# Nanobody design against an archaeal Roadblock/LAMTOR2 domain-containing protein

The target, a Roadblock/LAMTOR2 domain-containing protein from Archaea: MVSRENIDSVRESMDSFLKSIFGNSLMLWVLVTREGYEVLGNSNNDVLYKQVMSATMSYIYVTAHKSLKRFLGNVHVYSVVVNIRHSDKDYSAVVMFHPLFFLVMMFEREALCKFTENEKEIERALSSHVGRLFTKK

The starting nanobody, numbered sequentially along its chain: QVQLQESGGGLVQAGGSLRLSCAASGSIDDLVYIGWYRQAPGKQRELVAVITDDETMYADSVKGRFTISRDNAKNTVYLQMDSLRPEDTAVYYCNAYDEYQFGDGYWGQGTQVTVSS

Folding the sequences together gives this model.
């Protein structure tokens, strides 16, 4: 019987970490496959809303990576930020690279500086938490 | 460059077992990871299991019932499905990515699994 770390424990750990950075500005986060399908995410959002953002941001990342690689060759796209105005309020949506799963986040635009200031720490946390989803052989 | 073909689907009673196979036309050693997805009618395609060189991951919904494995000599990845439930009814797709980080993945055409009550 293959055993893996409790997915709920990984979700809670990732949720607590991101909230420690973004606080109440964090609207959603989700780990997605390269095709945009949810692997793990916070549980308090409309399922359709999370699906749309996951698919959209994954598509944007893949398209940017393909285009830049074609023209520039050796590139590594760490993240893509999309700033959105909706209903007179500003948000940032971010997709962050990981070799296996992307991290998609959305937060109030005012918190973008917190993402920028903590990008390396978030990247390390992403790698650590993705690793906890797998069982070593 | 790599073609994937699923097989092993069929009709089975609840509680039964099936083993799906995903045969690759090229070496699976060159692939970053290989996964199984499924799509039930009217639902989005969802991740079921992933295998890398030495690690596996499973979706919560298949907790301890499904086992992914690989046979590099046969260029084949397997999904052993035990304790099947009617909600496991779906088309199952094999998917893989090469060493390049992005772009199109390789997908099979799918194999139908139907679990009757």
């Amino acid at each position: 019987m293959v055993s893996r770390e409790n997915i709920d424990s990984v979700r809670e750990s990732m949720d607590s970490f991101l909230k420690s950075i973004f606080g109440n500005s964090l609207m959603l986060w989700v780990l997605v496959t390269r095709e945009g399908y949810e692997v793990l995410g916070n549980s308090n959002n409309d399922v359709l809303y999370k699906q749309v953002m996951s698919a959209t941001m994954s598509y944007i990342y893949v398209t940017a990576h393909k285009s830049l690689k074609r023209f520039l060759g050796n590139v590594h796209v760490y993240s893509v930020v999309v700033n959105i105005r909706h209903s007179d309020k500003d948000y940032s949506a971010v997709v962050m690279f990981h070799p296996l799963f992307f991290l998609v986040m959305m937060f109030e635009r005012e918190a973008l500086c917190k993402f920028t200031e903590n990008e390396k720490e978030i990247e390390r946390a992403l790698s650590s938490h993705v690793g906890r989803l797998f069982t070593k052989k | 460059q790599v073609q994937l073909q699923e097989s092993g689907g069929g009709l089975v009673q609840a509680g039964g077992s099936l083993r799906l196979s995903c045969a690759a036309s090229g070496s699976i050693d060159d692939l970053v990871y290989i996964g199984w997805y499924r799509q039930a009618p009217g639902k989005q395609r969802e991740l079921v299991a992933v295998i890398t060189d030495d690690e596996t991951m499973y979706a919560d919904s298949v907790k301890g019932r499904f086992t992914i494995s690989r046979d590099n000599a046969k260029n084949t990845v397997y999904l052993q499905m035990d304790s099947l439930r009617p909600e496991d009814t779906a088309v199952y797709y094999c998917n893989a990515y090469d060493e390049y980080q992005f772009g199109d993945g390789y997908w099979g055409q799918g194999t139908q699994v139907t679990v009757s009550s």

Every structure and binding effect that follows came from computation, not from measurement.

## 1. G103A

We begin with G103A in CDR3, which decreased predicted affinity. The binder's Gly103 had no lasting target contact, yet adding a methyl group left the complex without a reliable model. Perhaps the loop needed glycine's flexibility.

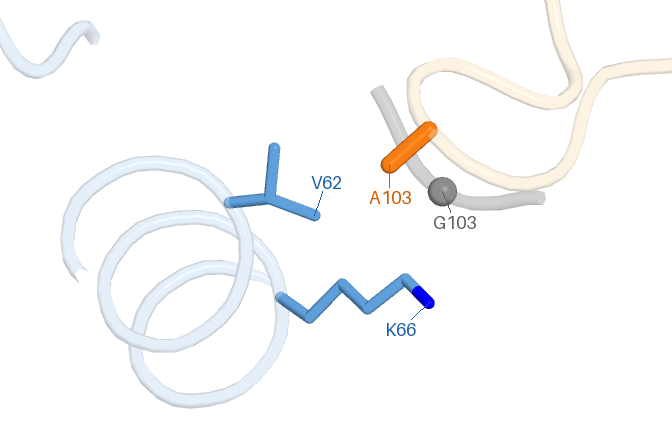
G103A on the earlier pose near target Val62 and Lys66, with old side chains gray, new ones orange and target residues blue. Throughout, dashed lines are the polar contacts of just the one model drawn; the description keeps to bonds found in a majority of the models.

## 2. Q101G and F102N

Next came Q101G and F102N, together inferior by the score. In CDR3, Gln101 had rested on target Phe97, and Phe102 on target Arg34, Tyr61, Val62 and His65. No dependable pose emerged, plausibly because smaller residues could not cover this largely aromatic patch.

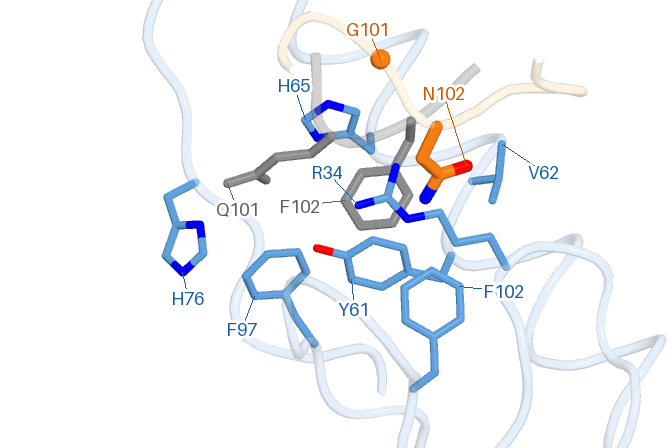
Q101G and F102N on the earlier pose, near target Tyr61, His65 and Phe97.

## 3. V50M and E55D

With V50M and E55D in CDR2, predicted affinity decreased. Both original residues had touched target Phe134. Lengthening one and shortening the other may have spoiled that fit, but the new placement was uncertain.

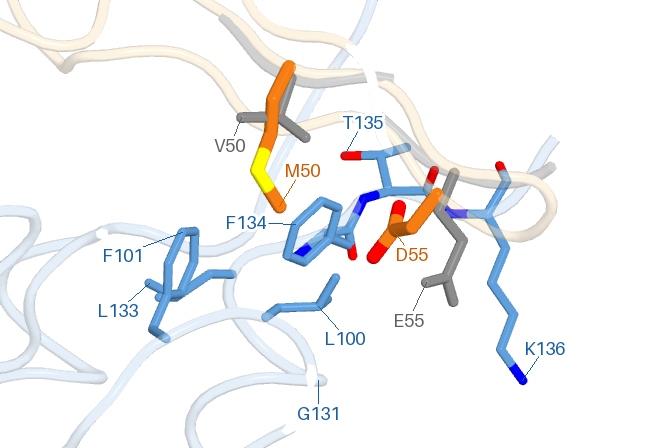
V50M and E55D on the earlier pose, around target Phe134.

## 4. Y33R and E55Y

The candidate carrying Y33R and E55Y was inferior by the score, with no trustworthy pose. CDR1's Tyr33 had lain against target Leu100, and Glu55 against target Phe134. A charged arginine may suit leucine poorly, though either substitution could be responsible.

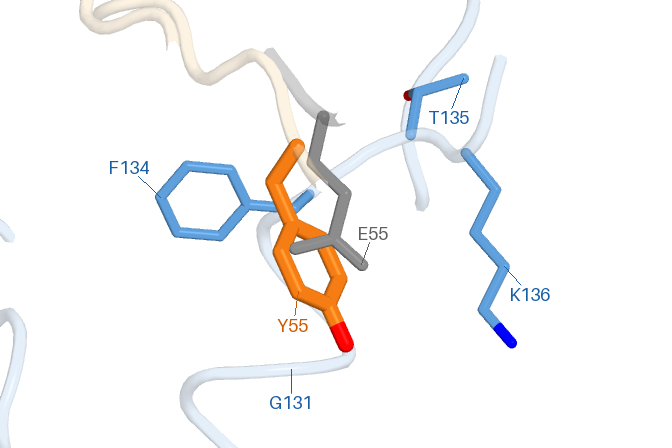
E55Y on the earlier pose, beside target Phe134 and Lys136.

## 5. Y97S

Y97S alone decreased predicted affinity. This CDR3 tyrosine had leaned on target Arg34 and hydrogen-bonded to target Glu35. Serine keeps a hydroxyl but probably lacked the reach, and the binder could not be placed with confidence.

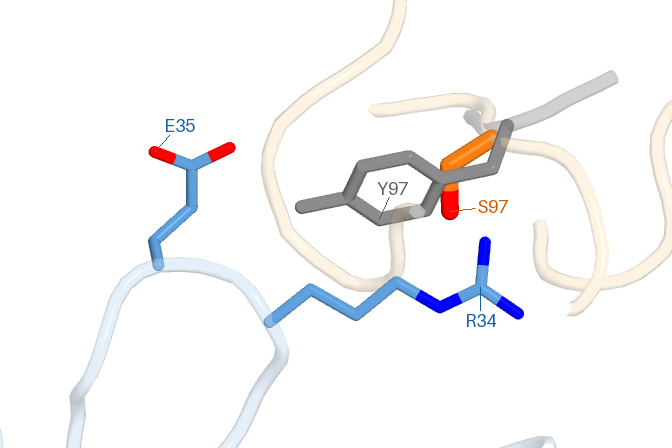
Y97S on the earlier pose, with target Arg34 and Glu35.

## 6. T56R, Y58D and G103L

Combining T56R and Y58D in CDR2 with G103L gave a candidate inferior by the score. Only Thr56 had held a steady contact, a backbone-to-backbone hydrogen bond with target Thr135. The model was unreliable, though the outcome fitted a preference for glycine at binder position 103.

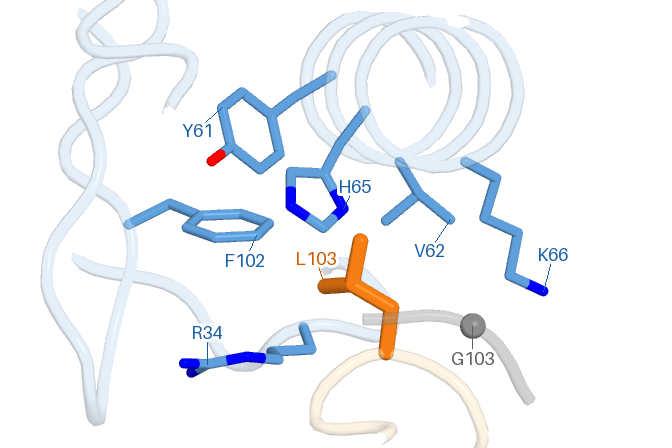
G103L near target Arg34, Val62 and Lys66.

## 7. D104Y

With D104Y in CDR3, predicted affinity increased. Aspartate had only grazed target Lys66, whereas tyrosine settled against target Arg34, Glu35 and Val62. A broad ring can cover both valine and the carbon stems of charged residues, which likely explains the gain.

Elsewhere, binder Tyr33 gained target Pro99 and Phe134, and Glu55 gained Thr135. Binder Gln101 left target Phe97, and the two chains' Tyr37 residues parted. This candidate became the template.

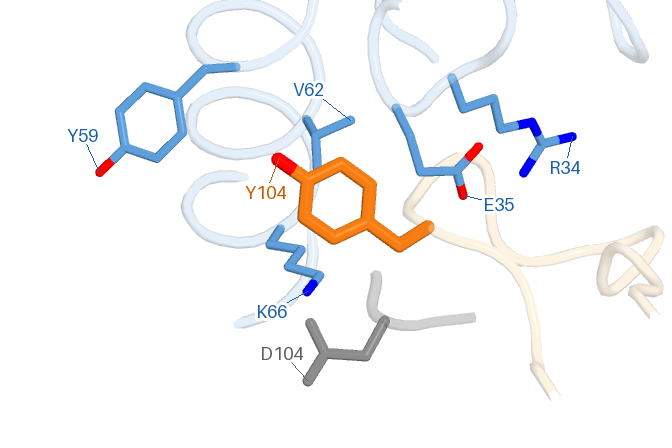
D104Y among target Arg34, Glu35, Val62 and Lys66.

## 8. E55D

E55D by itself sharply decreased predicted affinity. The binder's glutamate had stretched along target Phe134, Thr135 and Lys136, and no reliable pose survived its shortening. Since the charge was unchanged, reach or local geometry probably mattered in this version of CDR2.

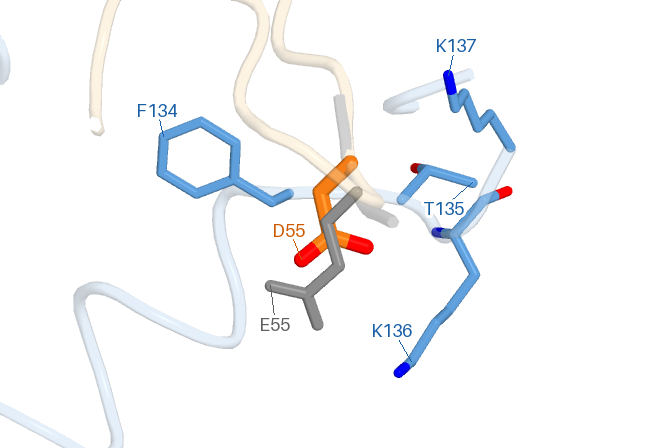
E55D beside target Phe134, Thr135, Lys136 and Lys137.

## 9. D53Q, D54W and G103K

D53Q, D54W and G103K together were far inferior by the score. In CDR2, both aspartates had hydrogen-bonded through their backbones to target Lys137, and Asp54 had a salt bridge to target Lys136. Gly103's backbone had bonded to target Arg34. Removing acids and adding lysine near these positive residues may have hurt, but the pose was too uncertain to tell.

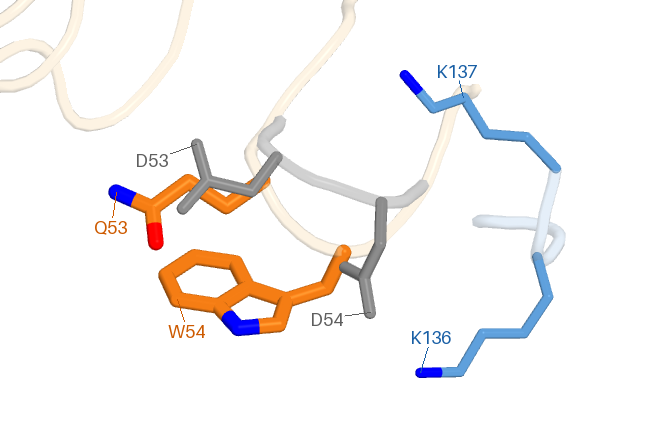
D53Q and D54W on the earlier pose, with target Lys136 and Lys137.

## 10. G105S

Predicted affinity decreased steeply with G105S. This CDR3 glycine had made a backbone hydrogen bond to target Glu35. The serine version had no credible pose, suggesting that even a small side chain crowded the site or altered the loop.

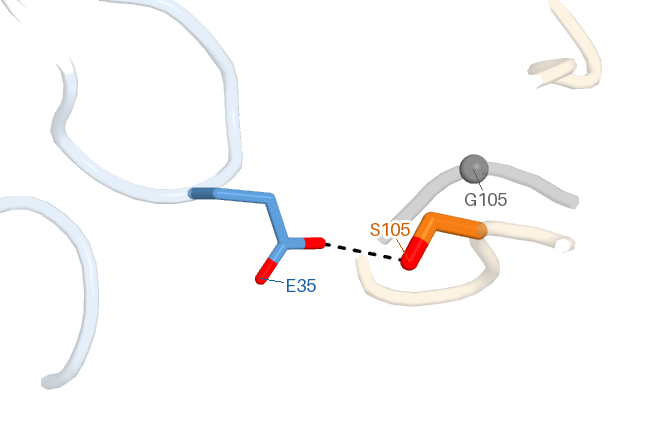
G105S next to target Glu35.

## 11. Y33R, T56V and Y97F

The combination of Y33R, T56V and Y97F was much inferior by the score and gave no dependable model. Binder Tyr33 had covered target Pro99, Leu100 and Phe134, an unlikely home for a charge. Thr56 had bonded to target Thr135's backbone and touched Lys137. Tyr97 had contacted target Arg34 and Leu100 and hydrogen-bonded to Glu35, which phenylalanine's side chain cannot do. No single cause was isolated.

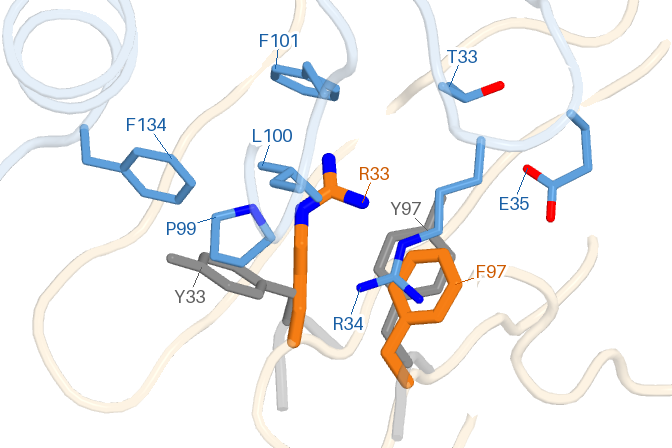
Y33R and Y97F on the earlier pose, near target Glu35, Leu100 and Phe134.

## 12. F102R and Y104D

F102R with Y104D brought a large decrease in predicted affinity. Binder Phe102 had sat against target His65 and Phe97, and Tyr104 against target Arg34, Glu35 and Val62. Trading both rings for charges presumably undid this packing, and the binder's position became uncertain.

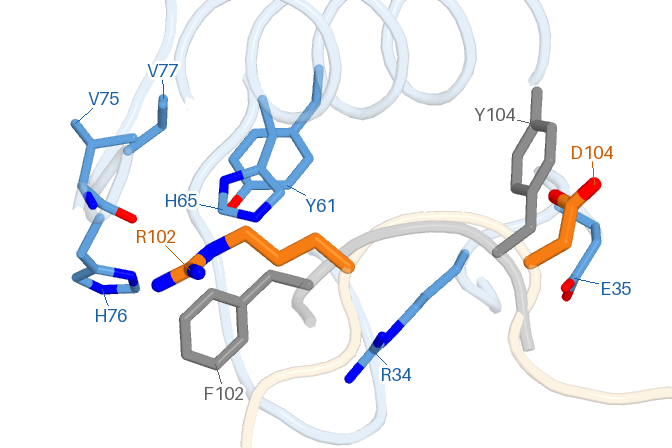
F102R and Y104D on the earlier pose, near target Arg34, Glu35 and His65.

## 13. D54G, Y97Q and F102Y

D54G, Y97Q and F102Y left predicted affinity about unchanged. Binder Gly54 kept the backbone bond to target Lys137 but lost the salt bridge to Lys136. Gln97 only brushed target Arg34, while Tyr102 retained target His65 and Phe97.

Binder Gln44 gained a hydrogen bond to target Gln51, but Tyr33 lost Pro99 and Phe134. Gains and losses apparently balanced, and the template stayed.

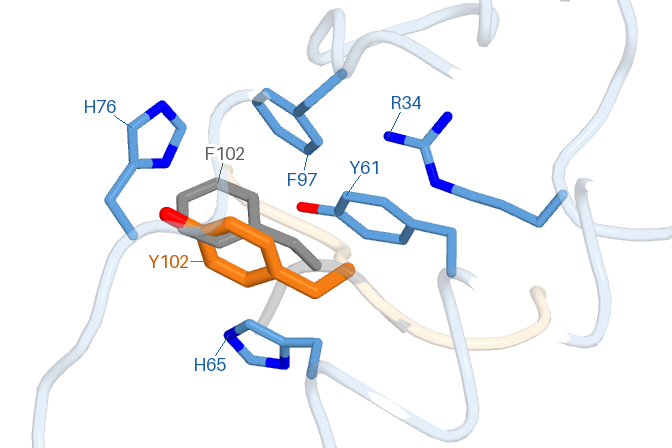
F102Y with target Tyr61, His65, His76 and Phe97.

## 14. Y97Q and F102Y

Y97Q and F102Y as a pair were superior by the score. Binder Gln97 exchanged tyrosine's contacts for a hydrogen bond to target Leu100's backbone. Tyr102 kept target His65 and Phe97, added Tyr61 and His76, and hydrogen-bonded to His76. A ring with a polar tip seems suited to this histidine-lined patch, although the two substitutions share the credit.

Comparison with the previous candidate suggests that D54G had carried a cost there. This pair joined the template.

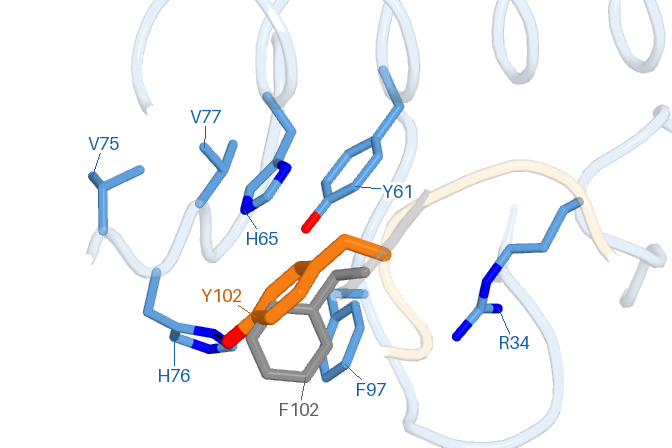
F102Y among target Tyr61, His65, His76 and Phe97.

## 15. V32A, D54G and E55D

Predicted affinity increased with V32A, D54G and E55D. In CDR1, Ala32 skimmed target Leu100 just as valine had. Gly54 gave up its salt bridge and backbone bond, but Asp55 now lay against target Phe134 and Lys136 and hydrogen-bonded to the backbone of Lys137. Binder Gln97 also gained a bond to target Pro99's backbone.

Why might E55D, costly alone, fit here? Perhaps the neighboring glycine let CDR2 bend to position the shorter acid, although the template had changed too. All three substitutions were carried forward.

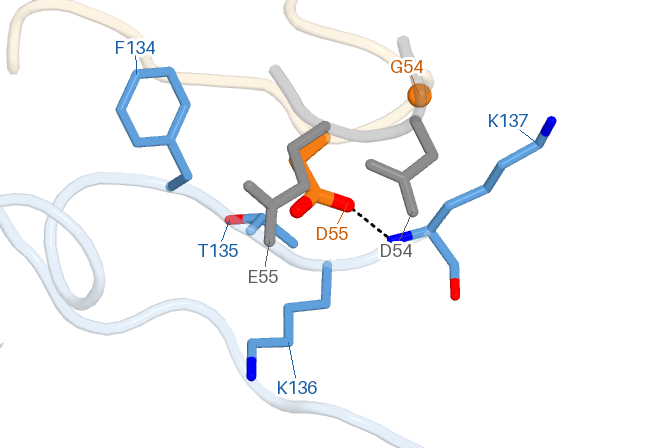
D54G and E55D along target Phe134, Thr135, Lys136 and Lys137.

## 16. D30R and Y100G

The candidate with D30R and Y100G was superior by the score and became the template. Binder position 30, in CDR1, had no persistent contact before or after. In CDR3, Tyr100 had rested on target Phe97 and Pro99, while glycine scarcely reached Phe97. The contacts do not explain this gain.

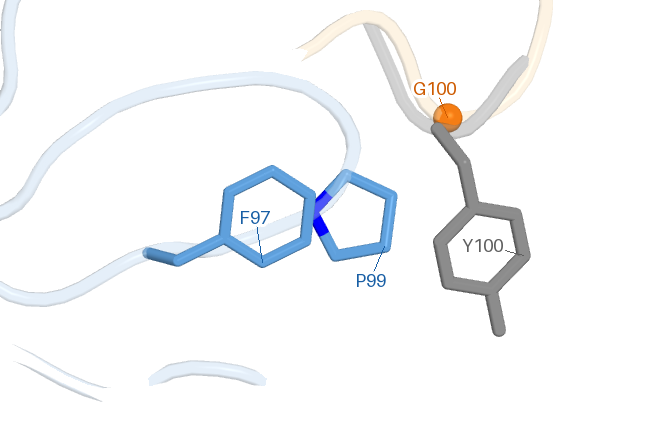
Y100G near target Phe97 and Pro99.

## 17. G100F and Y102M

G100F and Y102M greatly decreased predicted affinity. Binder Phe100 found no stable partner, losing glycine's faint touch on target Phe97. Met102 kept only target His65, giving up Tyr61, Phe97 and the bond to His76. The pose shifted, and binder Asp60 and Gln101 lost hydrogen bonds to target Asp8 and Arg34, respectively. The missing ring at 102 is a plausible cause, but it was not tested alone.

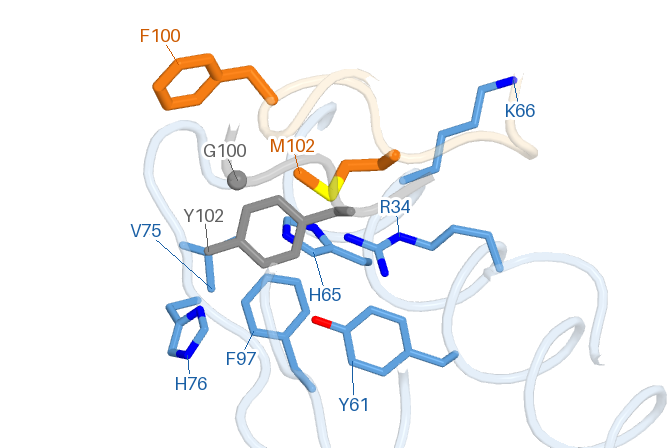
G100F and Y102M near target Tyr61, His65, His76 and Phe97.

## What the predictions favor

The best design was candidate 16, with D30R, V32A, D54G, E55D, Y97Q, Y100G, F102Y and D104Y. It had a confidently modelled interface and far higher predicted affinity than the start.

Its sequence: QVQLQESGGGLVQAGGSLRLSCAASGSIDRLAYIGWYRQAPGKQRELVAVITDGDTMYADSVKGRFTISRDNAKNTVYLQMDSLRPEDTAVYYCNAQDEGQYGYGYWGQGTQVTVSS

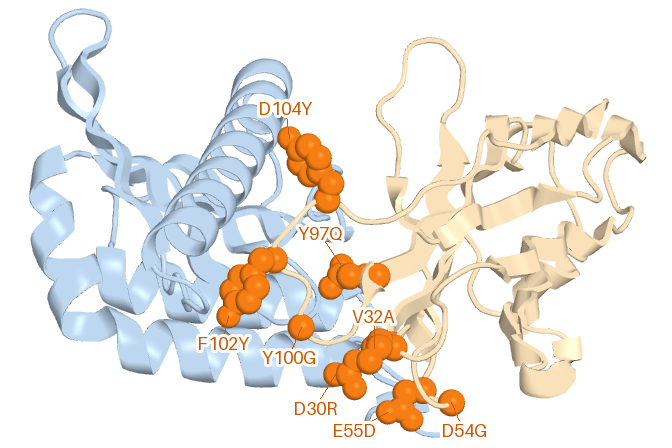
The final complex, with the target pale blue, the binder pale orange and side chains that differ from the start as orange spheres.

The predictions favor two aromatic anchors in CDR3: Tyr102 against target Tyr61, His65, His76 and Phe97, and Tyr104 against target Arg34, Glu35 and Val62. Of the retained substitutions, only D104Y showed its benefit alone. Glutamine at binder position 97, introduced with Tyr102, supplied a hydrogen bond to the target's backbone.

The target's nonpolar Leu100, Phe101, Leu133 and Phe134 were covered by binder Tyr33, Val50, Thr52 and Met57. Nearby, Asp55 and Thr56 hydrogen-bonded to the backbone of the target's tail. Framework residues Gln44 and Trp107 added bonds to target Gln51 and Glu35.

The predictions argue against replacing Gly103 or Gly105, losing the CDR3 anchor rings, or putting serine at binder position 97. Arginine at position 33 appeared only in inferior combinations. Aspartate at 55 was favored only in a candidate that also carried Gly54 and Ala32, so those substitutions are best kept together.